The target was the tRNA threonylcarbamoyladenosine biosynthesis protein TsaE.

Target sequence: MNYKIKTDSEEQTRAIARKIGERLVARDVILLEGDLGAGKTTFTKGLAEGLEIPQMVKSPTFTIVREYTKGRLPLYHMDVYRLEDADDDLGLEEYFQGSGVSVVEWAHFIAADLPKEYIRVTLKHVAEHVREMEVEPVGERYETLCSEVFGK

Starting minibinder: GRRRRRRLVRRARRRLRELIRKLKKNGAIRVKRLKNGKVLIVIDDDDDDEELNDLIEEFADIARFLLENGEEDFIQDVLREFVD

Structure prediction before any mutation:
Amino acid sequence: MNYKIKTDSEEQTRAIARKIGERLVARDVILLEGDLGAGKTTFTKGLAEGLEIPQMVKSPTFTIVREYTKGRLPLYHMDVYRLEDADDDLGLEEYFQGSGVSVVEWAHFIAADLPKEYIRVTLKHVAEHVREMEVEPVGERYETLCSEVFGK
Amino acid sequence: GRRRRRRLVRRARRRLRELIRKLKKNGAIRVKRLKNGKVLIVIDDDDDDEELNDLIEEFADIARFLLENGEEDFIQDVLREFVD
Repeated sequence: MNYKIKTDSEEQTRAIARKIGERLVARDVILLEGDLGAGKTTFTKGLAEGLEIPQMVKSPTFTIVREYTKGRLPLYHMDVYRLEDADDDLGLEEYFQGSGVSVVEWAHFIAADLPKEYIRVTLKHVAEHVREMEVEPVGERYETLCSEVFGK
Repeated sequence: GRRRRRRLVRRARRRLRELIRKLKKNGAIRVKRLKNGKVLIVIDDDDDDEELNDLIEEFADIARFLLENGEEDFIQDVLREFVD
């Protein structure tokens, strides 16, 4: 079940992400999509709050992984834009199968390395202070997590 | 113009090499070769050292500038010199 949420401020986007972050466990994977200005950094800051990470979260660039290790779980924030679409294993599974949580921007560039289950979050700019967030849980664990966060 | 841009690119290329050397020596970055031959940069974010954090952000800015000016091959070549 996919969830569509409209947010009217950065604080609302961050609050939703924080609820997700509070429920993350080791090896959880979030694919984060959206154009420039869609709120990806705001969302990731919210996730980091839920992981109790004290560092300032900054946007990664240019085939970079930023590791934040001072929270309740490590956070691996990845921008894989410079990695081409590859059919071959790149050796990135150590992040997905490790002790932390992975947030992957531009994930389609590493499709062969992605786990089968994840949460896909797509952010869209709607208006000056209005964003739309689409959350797609892929896998039973993530369906349960999202049901708890957005649930009825 | 074009002549000014070439000078900025040349300066950025020199600074990139300096920054990678400094950051790697201080343990702030690791350089990992991927199976496809491309190089991944791993940044260990550490808020405790403001000077080091400033160098990390300068590195990211210079890498982005060079990338925007078509210098990906140069960046990859330099990074391969520093692969763990």

All structures and binding changes here were computed predictions, not lab measurements.

The first mutant, L34V/N36S, was a poorer predicted binder than the start. In the binder's first strand, L34 had rested against target L83, while the shorter valine met target L90 instead. In the following loop, S36 left L90 for target A86 and D87, and binder K35 also lost L90. This reshuffling may have left the two target leucines less well covered.

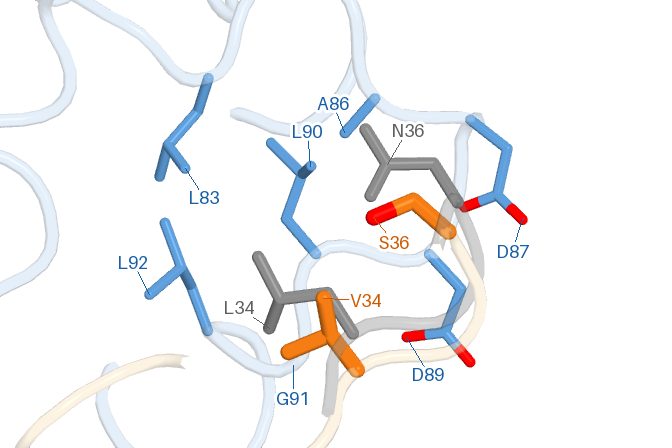
L34V/N36S near target L83, A86, D87 and L90, with old side chains in gray, new ones in orange and target residues in blue. The close-ups each come from a single predicted structure, whose polar contacts are dashed; only those that persist from model to model count as bonds in the text.

I43E/D45H/A63Y/L79M, also made from the start, was a far poorer predicted binder and could not be placed reliably on TsaE. Binder I43 had packed against target I64 and R66, D45 had formed a salt bridge with R66, and A63 had sat against target F62. A charge in a greasy spot, a lost ion pair or crowding could each have been responsible.

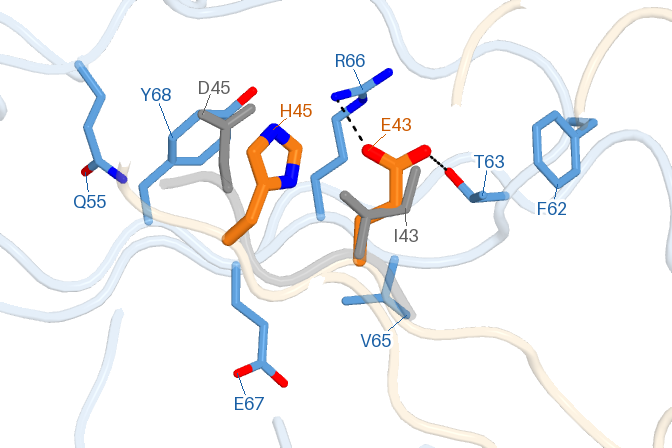
I43E and D45H beside target V65, R66, E67 and Y68.

L34P/D47E/E57Y/A60T likewise gave a much poorer predicted binder, with no convincing complex. Proline lacks a backbone NH and may have distorted the first strand, while tyrosine could not replace the salt bridges from binder E57 to target K58 and R66.

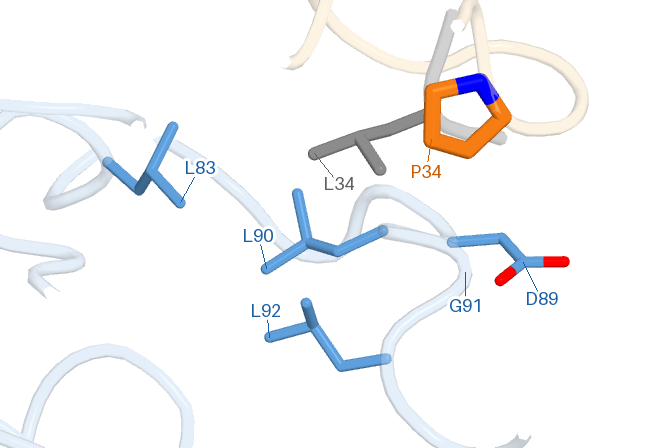
L34P with target L83, L90 and L92.

With L34R/L40F, the design was again a far poorer predicted binder, and its placement was uncertain. Arginine put a charge where leucine had touched target L83. Phenylalanine put a rigid ring in the second strand, where L40 had fitted against target T63 and V65. Either might have spoiled the fit.

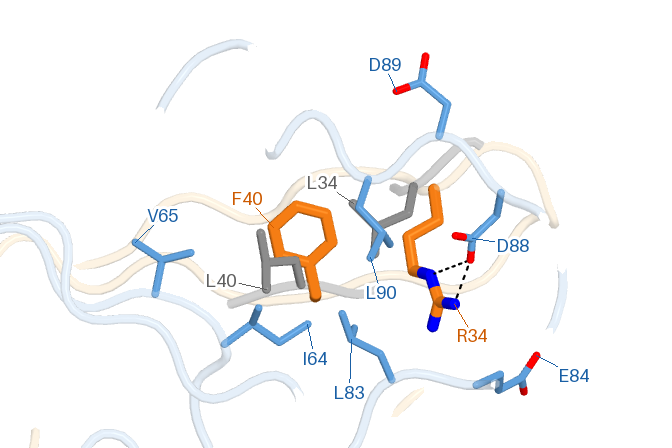
L34R and L40F near target I64, V65, L83 and L90.

N36A/I41V/E57A was about as good a predicted binder as the start and was not kept. Binder V41 lost target F62 but retained I64 and the backbone hydrogen bonds to target T63 and V65, which joined the proteins strand to strand. A36 only grazed target L90, and A57 gave up both salt bridges. Those bridges seemed dispensable, although new contacts, such as binder L34 on target L92, may have compensated.

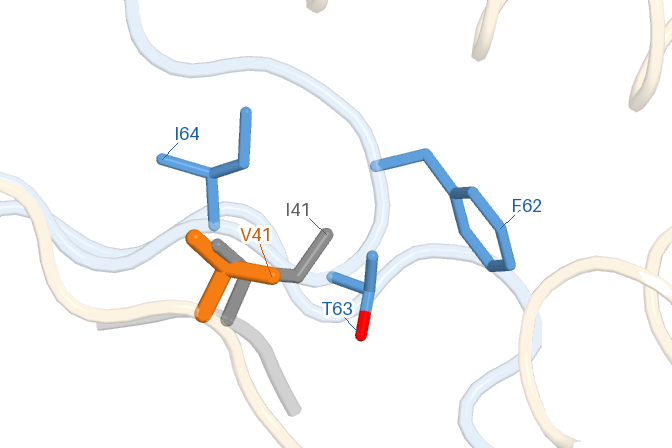
I41V alongside target F62, T63 and I64.

I43Y/D44H made neither a better nor a poorer predicted binder, so the start stayed in place. Binder Y43 kept its backbone bonds to target V65 and E67 but stopped packing against I64 and R66, while H44 gained a hydrogen bond to target E67. Strand pairing uses the backbone, which may explain why a different side chain was tolerated.

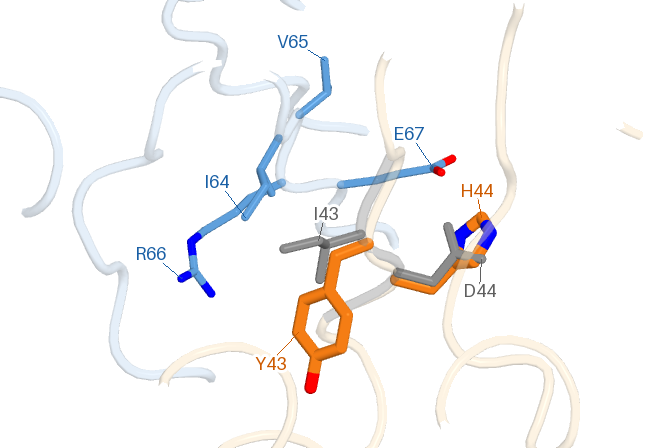
I43Y and D44H along target I64, V65, R66 and E67.

The mutant D45E/D46L/E57P/R64A was a much poorer predicted binder, with no dependable docking position. Leucine removed the acid that had paired binder D46 with target K70. Since alanine had been tolerated at binder position 57, any harm from proline there more likely came from disrupting the second helix than from losing the charge.

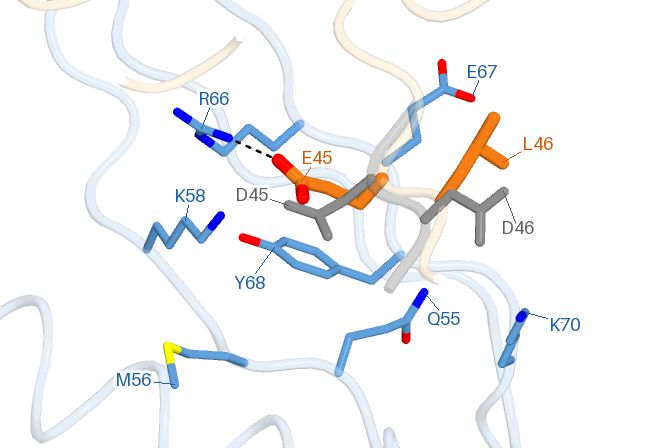
D45E and D46L near target R66, Y68 and K70.

A63I/L79F was a better predicted binder and became the best design so far. On the binder's second helix, A63 had reached only target F62, whereas isoleucine covered T61 as well. Binder E72 also gained packing against target R82. F79 merely brushed target T63, so fuller packing at position 63 seemed the likelier explanation, though neither substitution was tested alone.

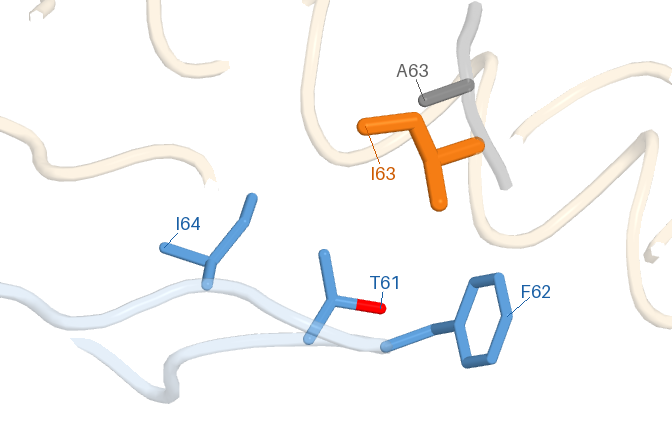
A63I with target T61, F62 and I64.

Adding V39A/D45N/F59Y/R64E to that design produced a far poorer predicted binder. Binder N45 traded a salt bridge to target R66 for a hydrogen bond, E64 lost a faint contact with target T61, and Y59 settled against target I64. These modest changes did not explain so large a drop.

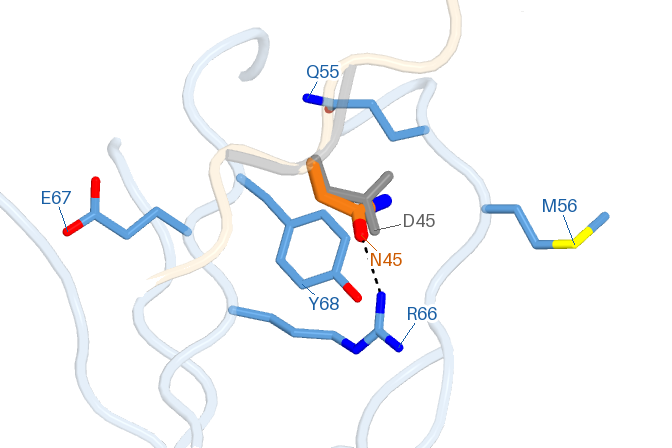
D45N beside target Q55, R66, E67 and Y68.

N36G/L40M/D45S yielded a better predicted binder, and all three substitutions were carried forward. Where binder L40 had touched target T63 and V65, the longer, flexible methionine also reached I64 and L83. G36 gave up its hold on target L83 and L90, and S45 lost the bridge to target R66 while keeping its backbone bond to E67. Bridges to target K58 and K70 disappeared too, suggesting that broader nonpolar packing could outweigh several ion pairs.

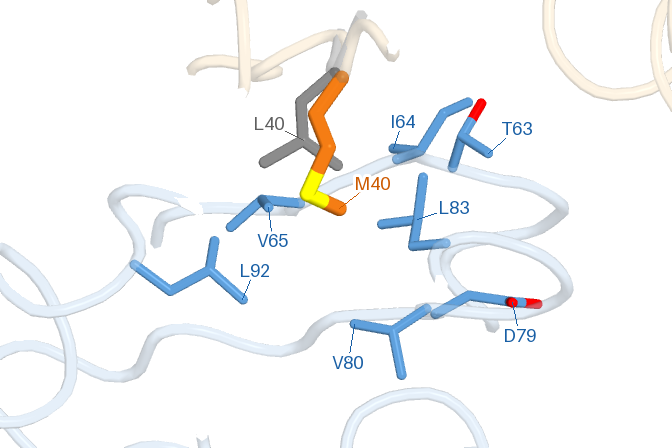
L40M among target T63, I64, V65 and L83.

Against this new best design so far, K35R/F59Y/E72D was a much poorer predicted binder. Yet binder R35 gained salt bridges to target D89 and E93, and Y59 leaned on target I64. The shorter D72 kept its bridge to target R82 but lost F62. That loss may have mattered, as may F59Y, which had now featured in two large drops.

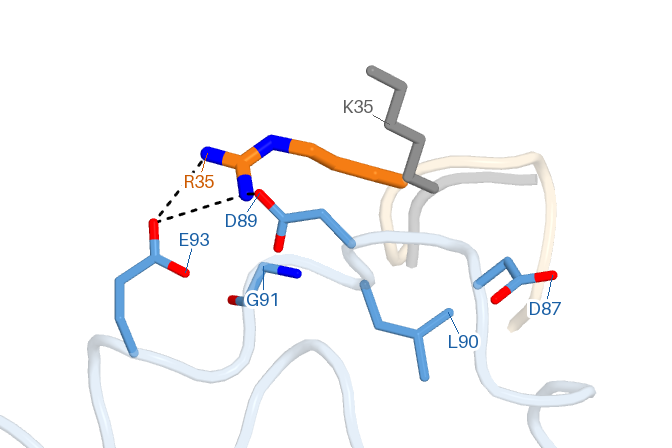
K35R by target D89, L90, G91 and E93.

R30F/L34K was a far poorer predicted binder that found no clear seat on the target. Binder R30 had bridged to target E67 and E94, which phenylalanine could not do, and lysine brought a charge to where L34 had lain against target L83 and L90.

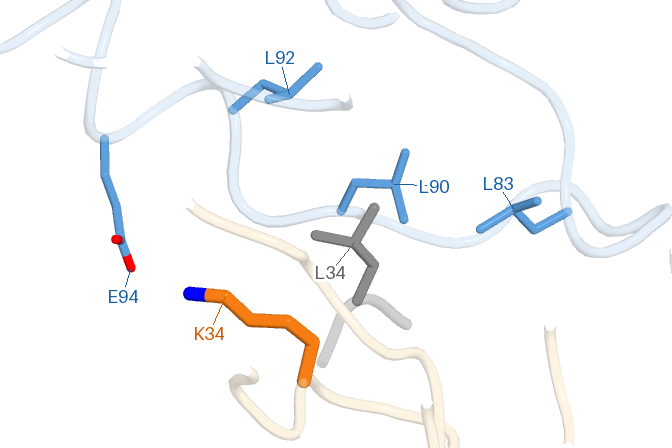
L34K near target L83, L90, L92 and E94.

The pair K35Y/Q76S also made a much poorer predicted binder, without a trustworthy complex. Binder K35 had lain against target D89, in an acidic loop that plausibly preferred a positive neighbor to an aromatic one. Q76 had only skimmed target F62 and T63, but its role could not be excluded.

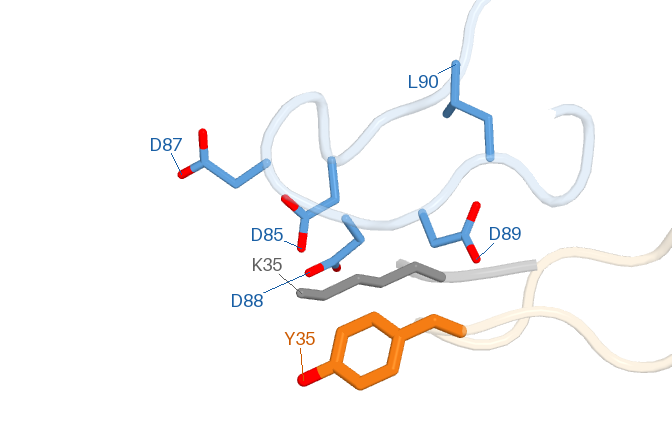
K35Y beside target D85, D87, D88 and D89.

I41V/E58D/A60V/F79W was a better predicted binder and took over as the best design so far. Binder W79, whose ring carries an NH that phenylalanine lacks, formed a hydrogen bond with target T63. V60 packed against target T61, which alanine had hardly reached. V41 kept the strand pairing and touched target I64, while D58 made no lasting contact. The gains at 60 and 79 were plausible contributors, but neither was isolated.

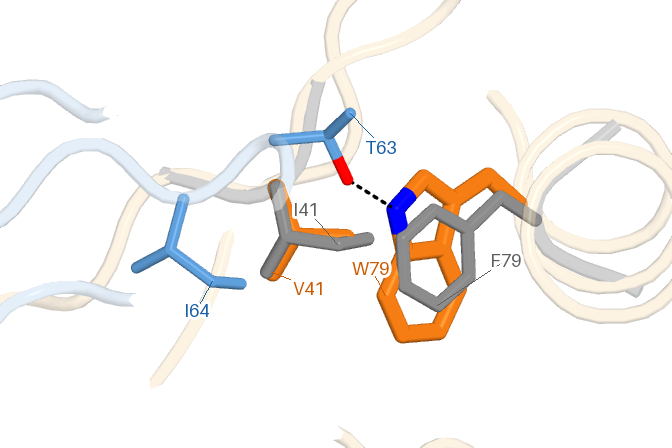
I41V and F79W with target T63 and I64.

R30K/I43E turned that design into a far poorer predicted binder. Despite keeping the positive charge, binder K30 lost both bridges to target E67 and E94, perhaps for lack of arginine's reach and broad tip. E43 gained a bridge to target R66 but gave up packing against I64 and R66, so the new ion pair apparently did not cover the losses.

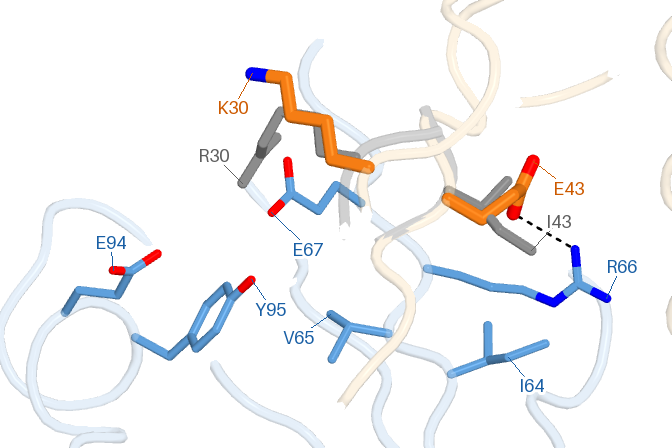
R30K and I43E near target I64, R66, E67 and E94.

R30Y/E57T was a much poorer predicted binder too, and no reliable arrangement emerged. Tyrosine removed the charge facing target E67 and E94, and threonine removed the one facing target R66. Given the earlier tolerance of E57A, losing binder R30 was the stronger suspect, although threonine also suits helices less well than alanine.

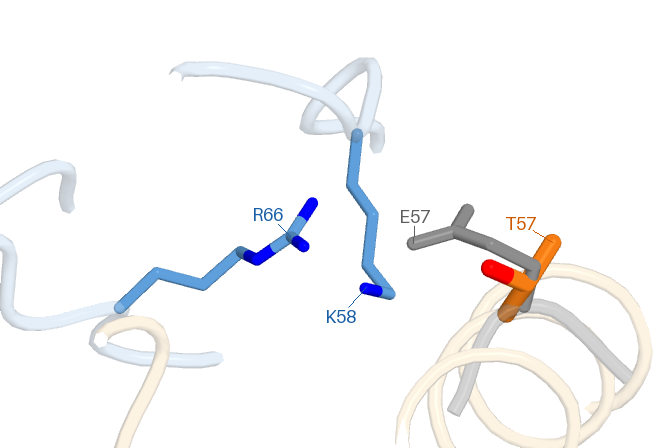
E57T with target K58 and R66.

K32I/K35R/F59Y came out as a far poorer predicted binder. Binder K32 had bridged to target E94 and lain against Y95, whereas isoleucine only grazed Y95. R35 added a bridge to target E93, but binder M40 shifted from target T63, I64 and L83 toward L92. The lost charge and central packing may both have hurt, and the recurring K35R and F59Y remained suspects.

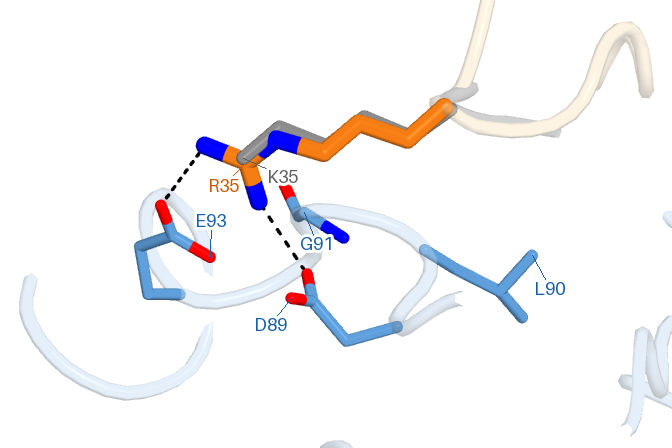
K35R next to target D89, L90 and E93.

The best design overall carried N36G/L40M/I41V/D45S/E58D/A60V/A63I/L79W. It was a far better predicted binder than the start, with a confidently modelled interface.

Final sequence: GRRRRRRLVRRARRRLRELIRKLKKNGAIRVKRLKGGKVMVVIDSDDDDEELNDLIEDFVDIIRFLLENGEEDFIQDVWREFVD

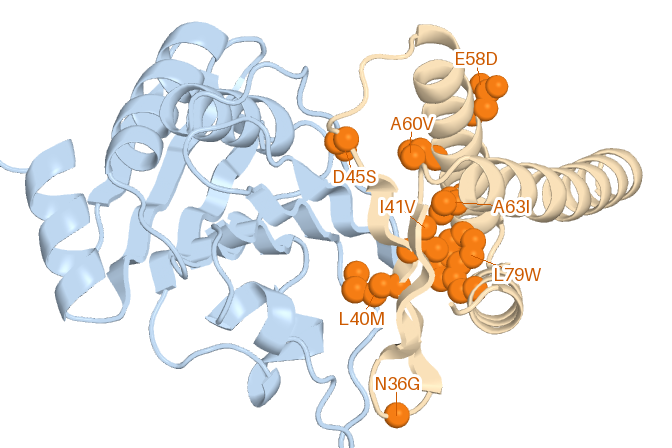
The final complex, with the target in pale blue, the binder in pale orange and side chains that differ from the start as orange spheres.

The predictions favored a binder that paired its backbone at positions 41, 43 and 45 with target T63, V65 and E67, and surrounded that pairing with nonpolar side chains. Flexible M40 spanned the target strand and L83, while L34 covered target L90 and L92. From the binder's helices, V60, I63, L67 and I75 enclosed target T61 and F62, and W79 offered target T63 a hydrogen bond. The favored charges were positive at binder R30, K32 and K35, facing target E67, E94 and D89, and negative at binder E72, facing target R82. Salt bridges from binder positions 45 and 57 appeared less important.

The predictions disfavored every mutant that replaced binder R30 or L34, put glutamate at 43 or tyrosine at 59, or introduced proline into a strand or helix. Those substitutions always came with others, so they were reasons for caution rather than proven causes. Extra salt bridges did not rescue mutants that also lost packing around target F62 or I64.